Scientist: The target is a ParB/Sulfiredoxin domain-containing protein from Bifidobacterium, possibly just one domain of it, and the design is a 73-residue minibinder.

Target sequence: MNTDTDVRSWLKDIFGHDFGTERFVMPQNAAGVWLVVPKVLGSMWSETCLMNFQQLFLETVLDTSLMNSIALHGVMKPIIISGTKTARVRKFEIVDGYHRLIAASVLDLKTPVCLIDMSAKGKKPSKRLVKDFLEAVYSKEDAK

Starting binder: KIILSKEDQKEIFEELEREFLRRYLPDENFDSFDEFFDDFSENGDVDDPEEVEKFGDATTEFMKEAFETFQSF

Folding the sequences together gives this model.
């Protein structure tokens, strides 16, 4: 998903809302918005996006307008993480927001994230899945 | 004012990636984060919190170092 139009269409299909020029509103089918340190998301990169790491990085850091906007305002659209109800090889994966993640990483900014369950077809993630996610992104900070 | 071609950007990125991984993982022979991630996921360490943190720390530190280099142009 490489344009605002593509992302908006996908979000509309999943959440049933048009997120046009309005500020991002938490859809009823997503769990929370949490502010996290970007490094805790490092293992959630998809293999496809890791194969494109160079392109994603260069597109982000060489876009001076994007970098200046995020430096001034912070990340305003949450990074979207998808999880599943069952244990799998990779339980959580970034669905959208790789440029925002890269920018937050290099600028040392916490970034908002939200959790969806793409297997649940518009239903909220289970309480167990939310608990597992919060343990993945916050227990490392607590242990250190 | 130096303007980098797309090919120069790629070469610089790959050199930075290789040099960083040699420092960060001197006993390994990774040339890219693709190779690092493949090894990390194949070992089943994706569920080990310490290994997950190491991978996240590495990607973040590399991006910061690479950002400084690309800002200098």
């Amino acid at each position: 998903m490489n344009t605002d139009t593509d992302v908006r269409s996908w979000l509309k299909d999943i959440f049933g809302h048009d997120f046009g020029t309005e500020r991002f509103v938490m859809p009823q089918n997503a769990a929370g918005v949490w502010l996290v340190v970007p490094k805790v998301l490092g293992s959630m990169w998809s293999e496809t996006c890791l194969m494109n790491f160079q392109q994603l990085f260069l597109e982000t850091v060489l876009d001076t307008s994007l970098m200046n906007s995020i430096a001034l305002h912070g990340v305003m659209k949450p990074i979207i993480i998808s999880g599943t109800k069952t244990a799998r090889v990779r339980k959580f994966e970034i669905v959208d927001g790789y440029h925002r993640l890269i920018a937050a990483s290099v600028l040392d900014l916490k970034t908002p994230v939200c959790l969806i369950d793409m297997s649940a077809k518009g239903k909220k993630p289970s309480k167990r899945l939310v608990k597992d996610f919060l343990e993945a992104v916050y227990s490392k900070e607590d242990a250190k | 004012k130096i303007i980098l071609s797309k090919e120069d950007q790629k070469e610089i990125f790959e050199e930075l990636e290789r040099e960083f991984l040699r420092r960060y993982l001197p006993d390994e022979n990774f040339d890219s984060f693709d190779e690092f991630f493949d090894d990390f996921s194949e070992n089943g360490d994706v569920d080990d919190p310490e290994e997950v943190e190491k991978f996240g720390d590495a990607t973040t530190e590399f991006m910061k170092e690479a950002f400084e280099t690309f800002q200098s142009f």

Where does the binder sit?

Colleague: Its three helices cover a mostly helical site. The target offers a hydrophobic stretch including Leu50, Phe53, Phe57, Leu58 and Val106, bordered by charged Lys39, Glu47 and Asp108. All structures and binding outcomes here come from computation, not experiment. Each trial builds on the best design so far, the reference, and residues are the binder's unless I assign them to the target.

Scientist: What happens with K10I/S41E?

Colleague: Predicted affinity is essentially unchanged, so the starting design remains the reference. In helix 1, Ile10 lies against target Gln54, as lysine does. In helix 2, Ser41 has no steady partner, while Glu41 brings a negative charge near target Glu47. Repulsion might cancel a benefit from isoleucine, or both swaps may matter little.

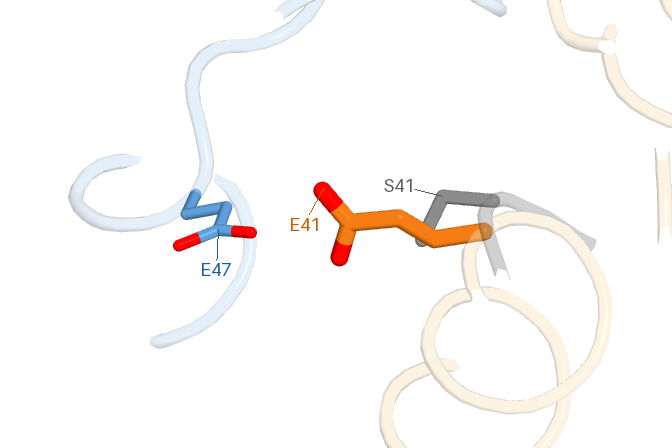
S41E is shown near target Glu47, with the old side chain gray, the new one orange and target residues blue. Throughout, dashed lines are the polar contacts of just the one model drawn; the discussion ignores those that don't recur across predictions.

Scientist: And K10Y/F33Y/F55M?

Colleague: The modelled interface deteriorates sharply. In the reference, Lys10 meets target Gln54, Phe33 in helix 2 meets target Phe53, and Phe55 in helix 3 covers target Gly42 and Ser43. The variant has no reliable placement, so its contacts cannot tell us which swap is responsible.

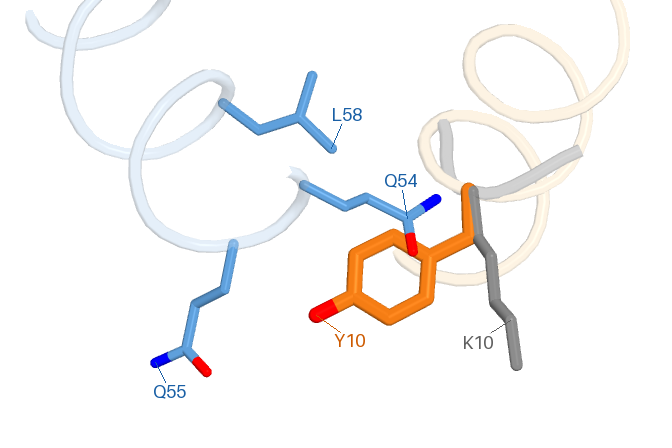
K10Y is shown with target Gln54, Gln55 and Leu58.

Scientist: How about E14N/F33R/D57Y?

Colleague: That is predicted to bind much more weakly. Asn14 in helix 1 hydrogen-bonds to target Gln54, which glutamate only grazes. But Arg33 sets a charged side chain against target Phe53, and Tyr57 in helix 3 merely rests on target Lys39, where aspartate forms a salt bridge. Either change could outweigh the new bond.

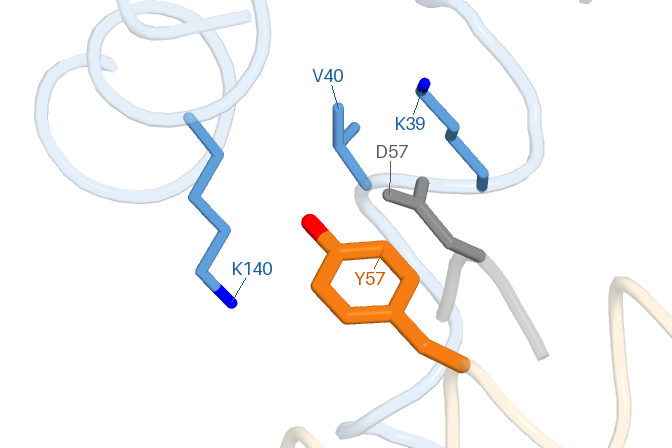
D57Y is shown with target Lys39, Val40 and Lys140.

Scientist: What does F37Y/V52L/F62Y do?

Colleague: Predicted affinity decreases steeply, and no dependable pose emerges. In the reference, Phe37 in helix 2 contacts target Glu47, Leu50 and Arg90. In helix 3, Val52 meets target Ser43 and Phe62 meets target Phe53. Burying a tyrosine hydroxyl without a partner is costly, which is one possible explanation.

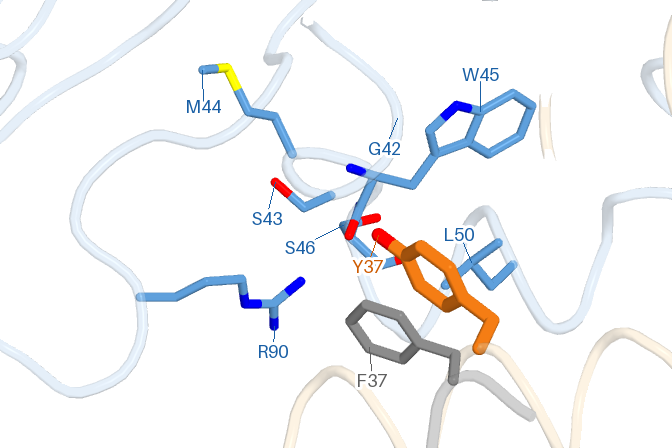
F37Y is overlaid on the reference pose near target Ser43, Trp45, Leu50 and Arg90.

Scientist: What about K10E/E17K/F33I?

Colleague: By the model, it is far less likely to bind. Two charges reverse in helix 1, at Lys10 beside target Gln54 and at Glu17, which has no regular target contact. Isoleucine replaces the ring lying on target Phe53. The variant's position is too uncertain to reveal a cause.

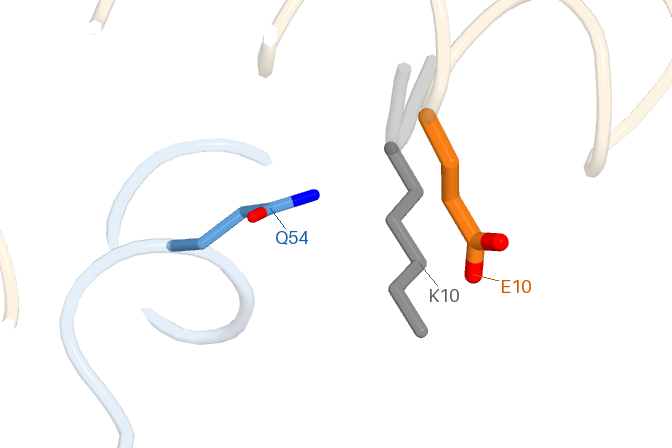
K10E is shown beside target Gln54.

Scientist: And F33M/D34L/D47F?

Colleague: Predicted affinity increases, and this becomes the reference. Met33 keeps the contact with target Phe53. Asp34 only brushes target Leu50 and Met51, whereas Leu34 settles against that methionine. Phe47, in a loop, reaches target Val89, which aspartate does not. Phe37 also picks up target Phe53, and Phe67 picks up target Leu107. Replacing acids with nonpolar groups plausibly suits these surfaces, though the three swaps share the credit.

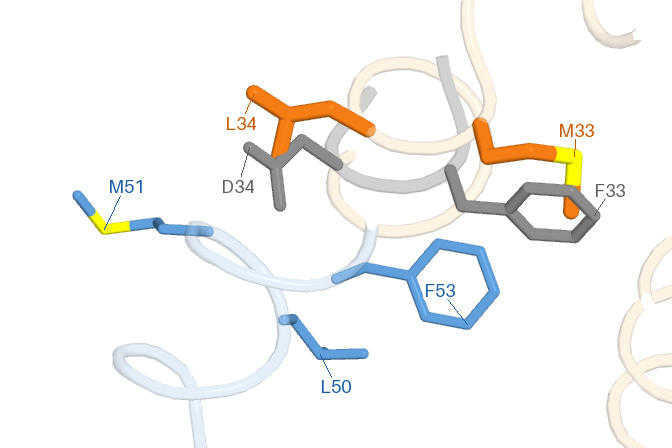
D34L and F33M are shown with target Leu50, Met51 and Phe53.

Scientist: How does K10V/F37Y/D48S fare?

Colleague: It is expected to reduce affinity greatly. Val10 contacts target Gln54 more fully than lysine, and loop position 48 stays clear of the target. Tyr37 keeps target Leu50 and hydrogen-bonds to target Arg90, but leaves target Phe53, while Phe67 loses target Leu107. The polar bond may be poor compensation for that packing.

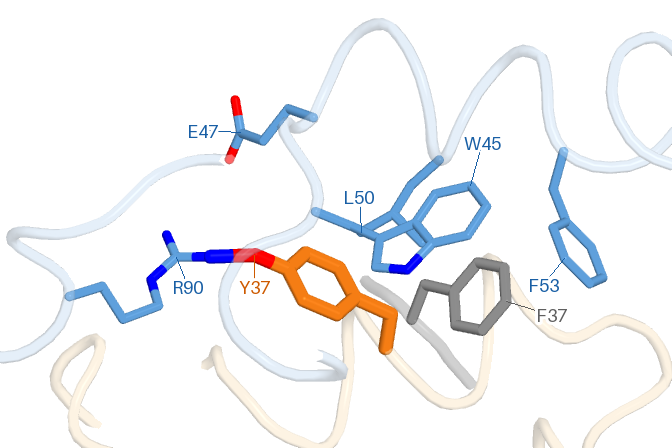
F37Y is shown with target Leu50, Phe53 and Arg90.

Scientist: What comes of L34Y/F62M?

Colleague: The modelled interface deteriorates badly, leaving no trustworthy pose. A larger, more polar residue replaces the leucine on target Met51, and a flexible chain replaces the ring on target Phe53. Either could spoil a close fit.

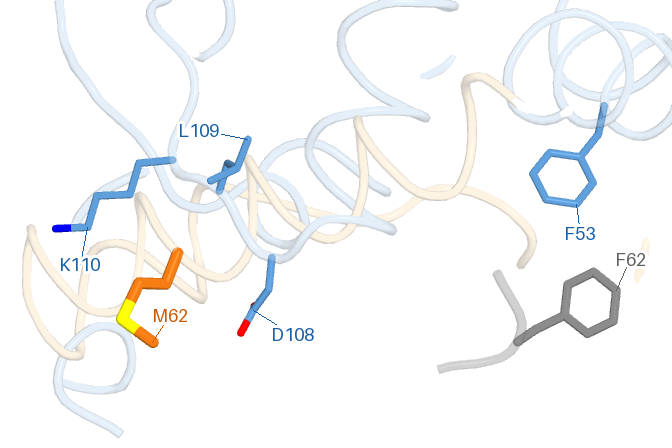
F62M is overlaid on the reference pose near target Phe53, Asp108 and Leu109.

Scientist: And L34M/F47Y/F55I?

Colleague: Predicted affinity decreases markedly. Met34 still reaches target Met51, but Tyr47 gives up target Val89 and Ile55 gives up target Gly42. Glycine leaves the helix backbone exposed, and a broad ring may cover it better than a short, branched side chain.

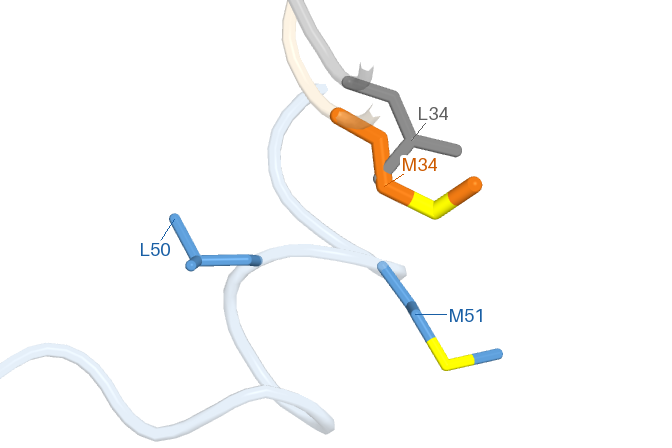
L34M is shown with target Leu50 and Met51.

Scientist: What about F13I/F37Y/K64M?

Colleague: This one is far less likely to bind, by the model, and has no clear placement. Phe13 in helix 1 spans target Phe53, Gln54, Phe57 and Leu58, which isoleucine probably cannot match. Met64 in helix 3 lacks the charge for lysine's salt bridge to target Asp108, and position 37 again gains a hydroxyl. Any of these could contribute.

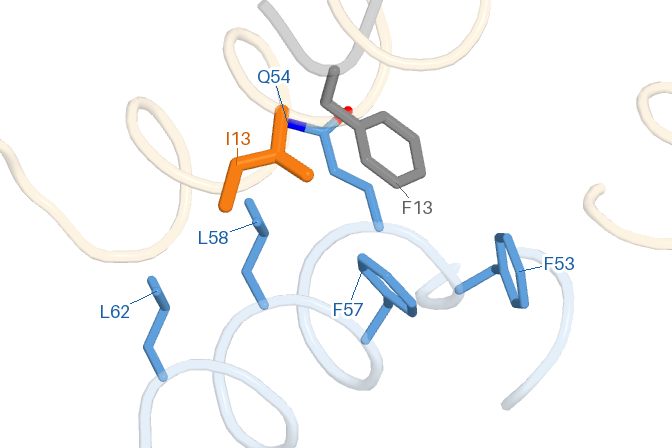
F13I is overlaid on the reference pose near target Phe53, Gln54, Phe57 and Leu58.

Scientist: How does E14S/F67L turn out?

Colleague: A large decrease in affinity is predicted, with no settled pose. Glu14 hardly reaches target Gln54, whereas Phe67 in helix 3 nestles among target Val61, Met67, Val106 and Leu107. I suspect leucine underfills that patch, although the serine cannot be ruled out.

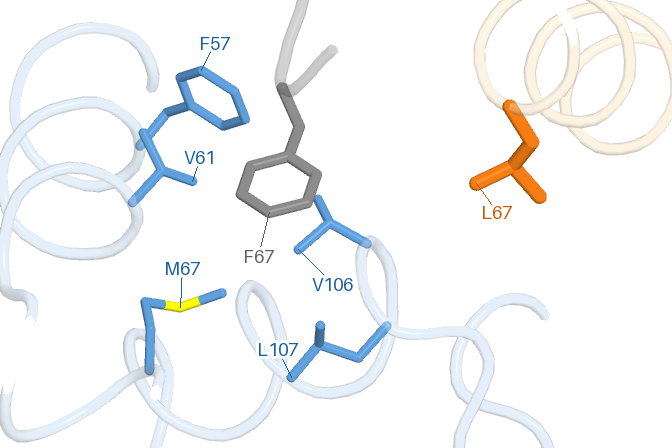
F67L is overlaid on the reference pose near target Val61, Met67, Val106 and Leu107.

Scientist: And L34K/F62Y?

Colleague: It is predicted to bind far more weakly. The swaps put a charge where leucine meets target Met51 and a hydroxyl on the ring that meets target Phe53. Added polarity may suit neither spot, but there is no credible pose to confirm that.

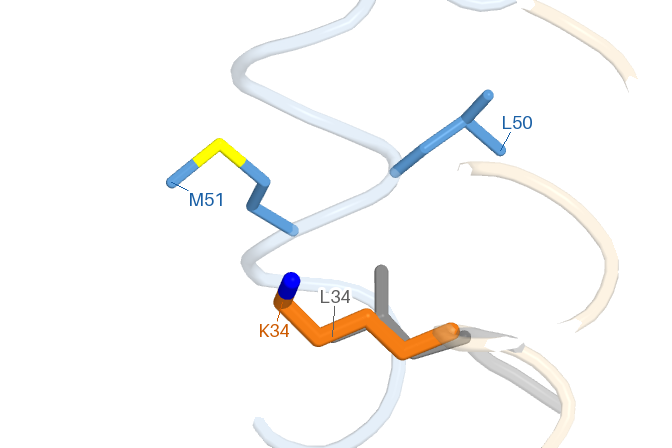
L34K is overlaid on the reference pose near target Leu50 and Met51.

Scientist: What does D57Q/M63Y give?

Colleague: The modelled interface deteriorates severely, and the binder's position becomes uncertain. Neutral Gln57 cannot form aspartate's salt bridge to target Lys39. Met63 in helix 3 fits among target Phe53, Phe57 and Ile102, where a rigid tyrosine may be too bulky.

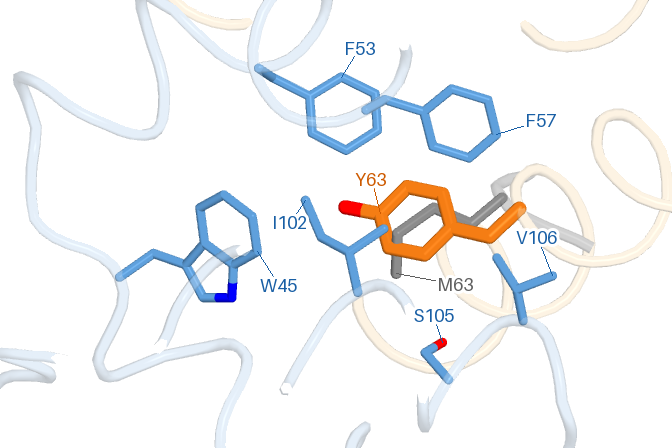
M63Y is shown with target Phe53, Phe57 and Ile102.

Scientist: How about L34A/E53L?

Colleague: That pair is expected to reduce affinity substantially. Ala34 loses target Met51 and only skims target Leu50. In helix 3, Glu53 sits loosely by target Lys39, while Leu53 leans on target Lys140. Shortening position 34 may cost packing, and removing an acid near lysines may cost attraction.

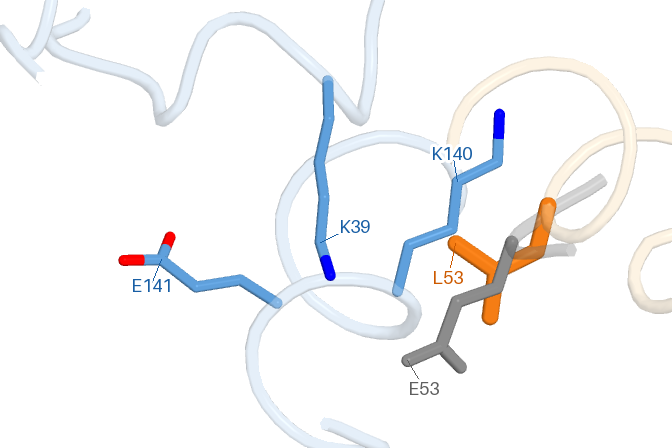
E53L is shown with target Lys39, Lys140 and Glu141.

Scientist: And K10I/L25F?

Colleague: The modelled interface improves, making this the new reference. Ile10 rests against target Gln54, which lysine scarcely touches in the previous reference. Loop position 25 has no lasting target contact as either leucine or phenylalanine. Isoleucine is the visible explanation, but it brings no net gain alongside S41E earlier, and Phe25 could act through the binder's own fold.

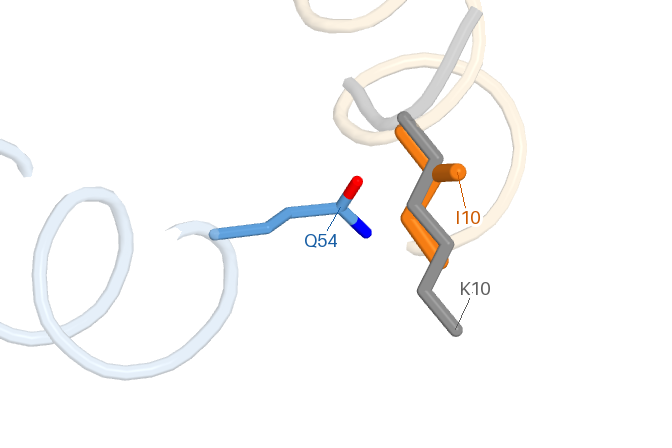
K10I is shown beside target Gln54.

Scientist: What happens with E14Q/F37Y/D38K?

Colleague: Predicted affinity decreases a great deal. Gln14 turns a glancing contact with target Gln54 into a hydrogen bond, and Lys38 in helix 2 forms a salt bridge to target Glu47, where aspartate has no steady partner. Yet Tyr37 and Thr59 lose target Phe53, Val52 loses target Ser43, and Phe70 loses target Leu62. The polar gains apparently fail to offset the lost packing.

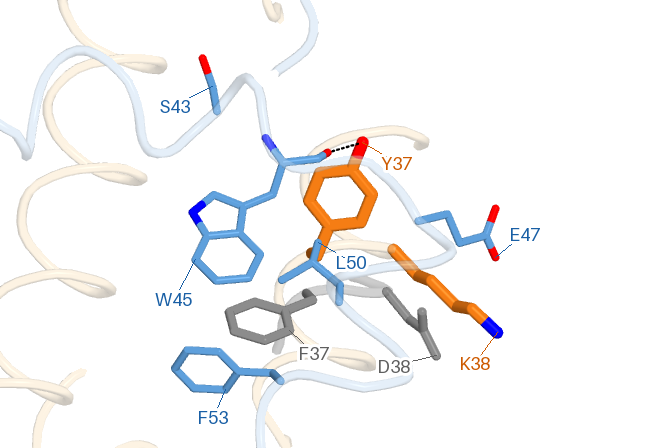
F37Y and D38K are shown with target Glu47, Leu50 and Phe53.

Scientist: What about E14W/F40H/E53D?

Colleague: By the model, binding becomes much less likely, and no pose is convincing. Tryptophan adds bulk near target Gln54, histidine replaces helix 2's Phe40 on target Ser43, and aspartate shortens an acid just within reach of target Lys39 and Lys140. The contacts don't identify the cause.

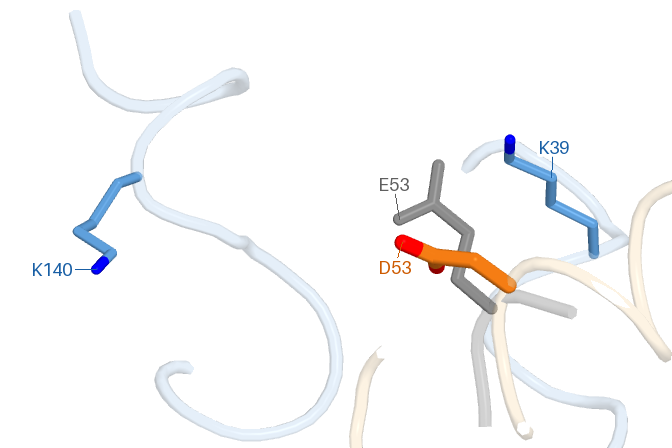
E53D is shown with target Lys39 and Lys140.

Scientist: And Y24K/F37Y/F55M?

Colleague: It is predicted to bind much more weakly. Position 24 in helix 1 stays off the target, and Met55 preserves phenylalanine's contacts with target Gly42 and Ser43. Tyr37 holds target Leu50, but it and Thr59 again lose target Phe53. Every trial containing F37Y shows a large predicted loss, making it a strong suspect, though it never appears alone.

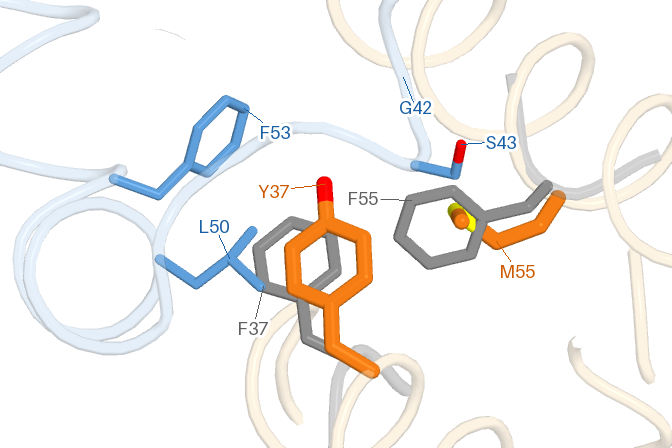
F55M and F37Y are shown with target Gly42, Ser43, Leu50 and Phe53.

Scientist: Which design comes out best overall?

Colleague: The one carrying K10I/L25F/F33M/D34L/D47F. It is predicted to bind much more tightly than the start, with a confidently modelled interface, although Phe47's contact with target Val89 is no longer evident.

Final binder: KIILSKEDQIEIFEELEREFLRRYFPDENFDSMLEFFDDFSENGDVFDPEEVEKFGDATTEFMKEAFETFQSF

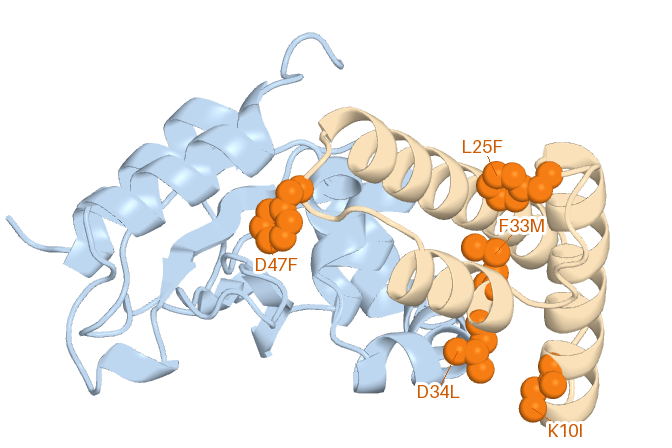
The final complex shows the target in pale blue and the binder in pale orange, with side chains that differ from the start as orange spheres.

Scientist: So what does this target want from a binder?

Colleague: The predictions favor broad nonpolar coverage centered on target Phe53 and Phe57. Phenylalanines at 13, 37 and 62 surround target Phe53, together with flexible methionines at 33 and 63. Phe67 and Phe70 extend the coverage toward target Val106 and Leu62, while Phe40 and Phe55 cover the region around target Ser43. Leucine suits position 34 against target Met51, and isoleucine suits position 10 against target Gln54. At the edges, the favored design keeps Asp57 paired with target Lys39 and Lys64 with target Asp108.

The predictions disfavor variants that shrink those rings, add hydroxyls or charges beside target Phe53, remove the edge salt bridges, or trade packing for new polar bonds. Because the swaps always come in groups, that overall pattern is firmer than the verdict on any single residue.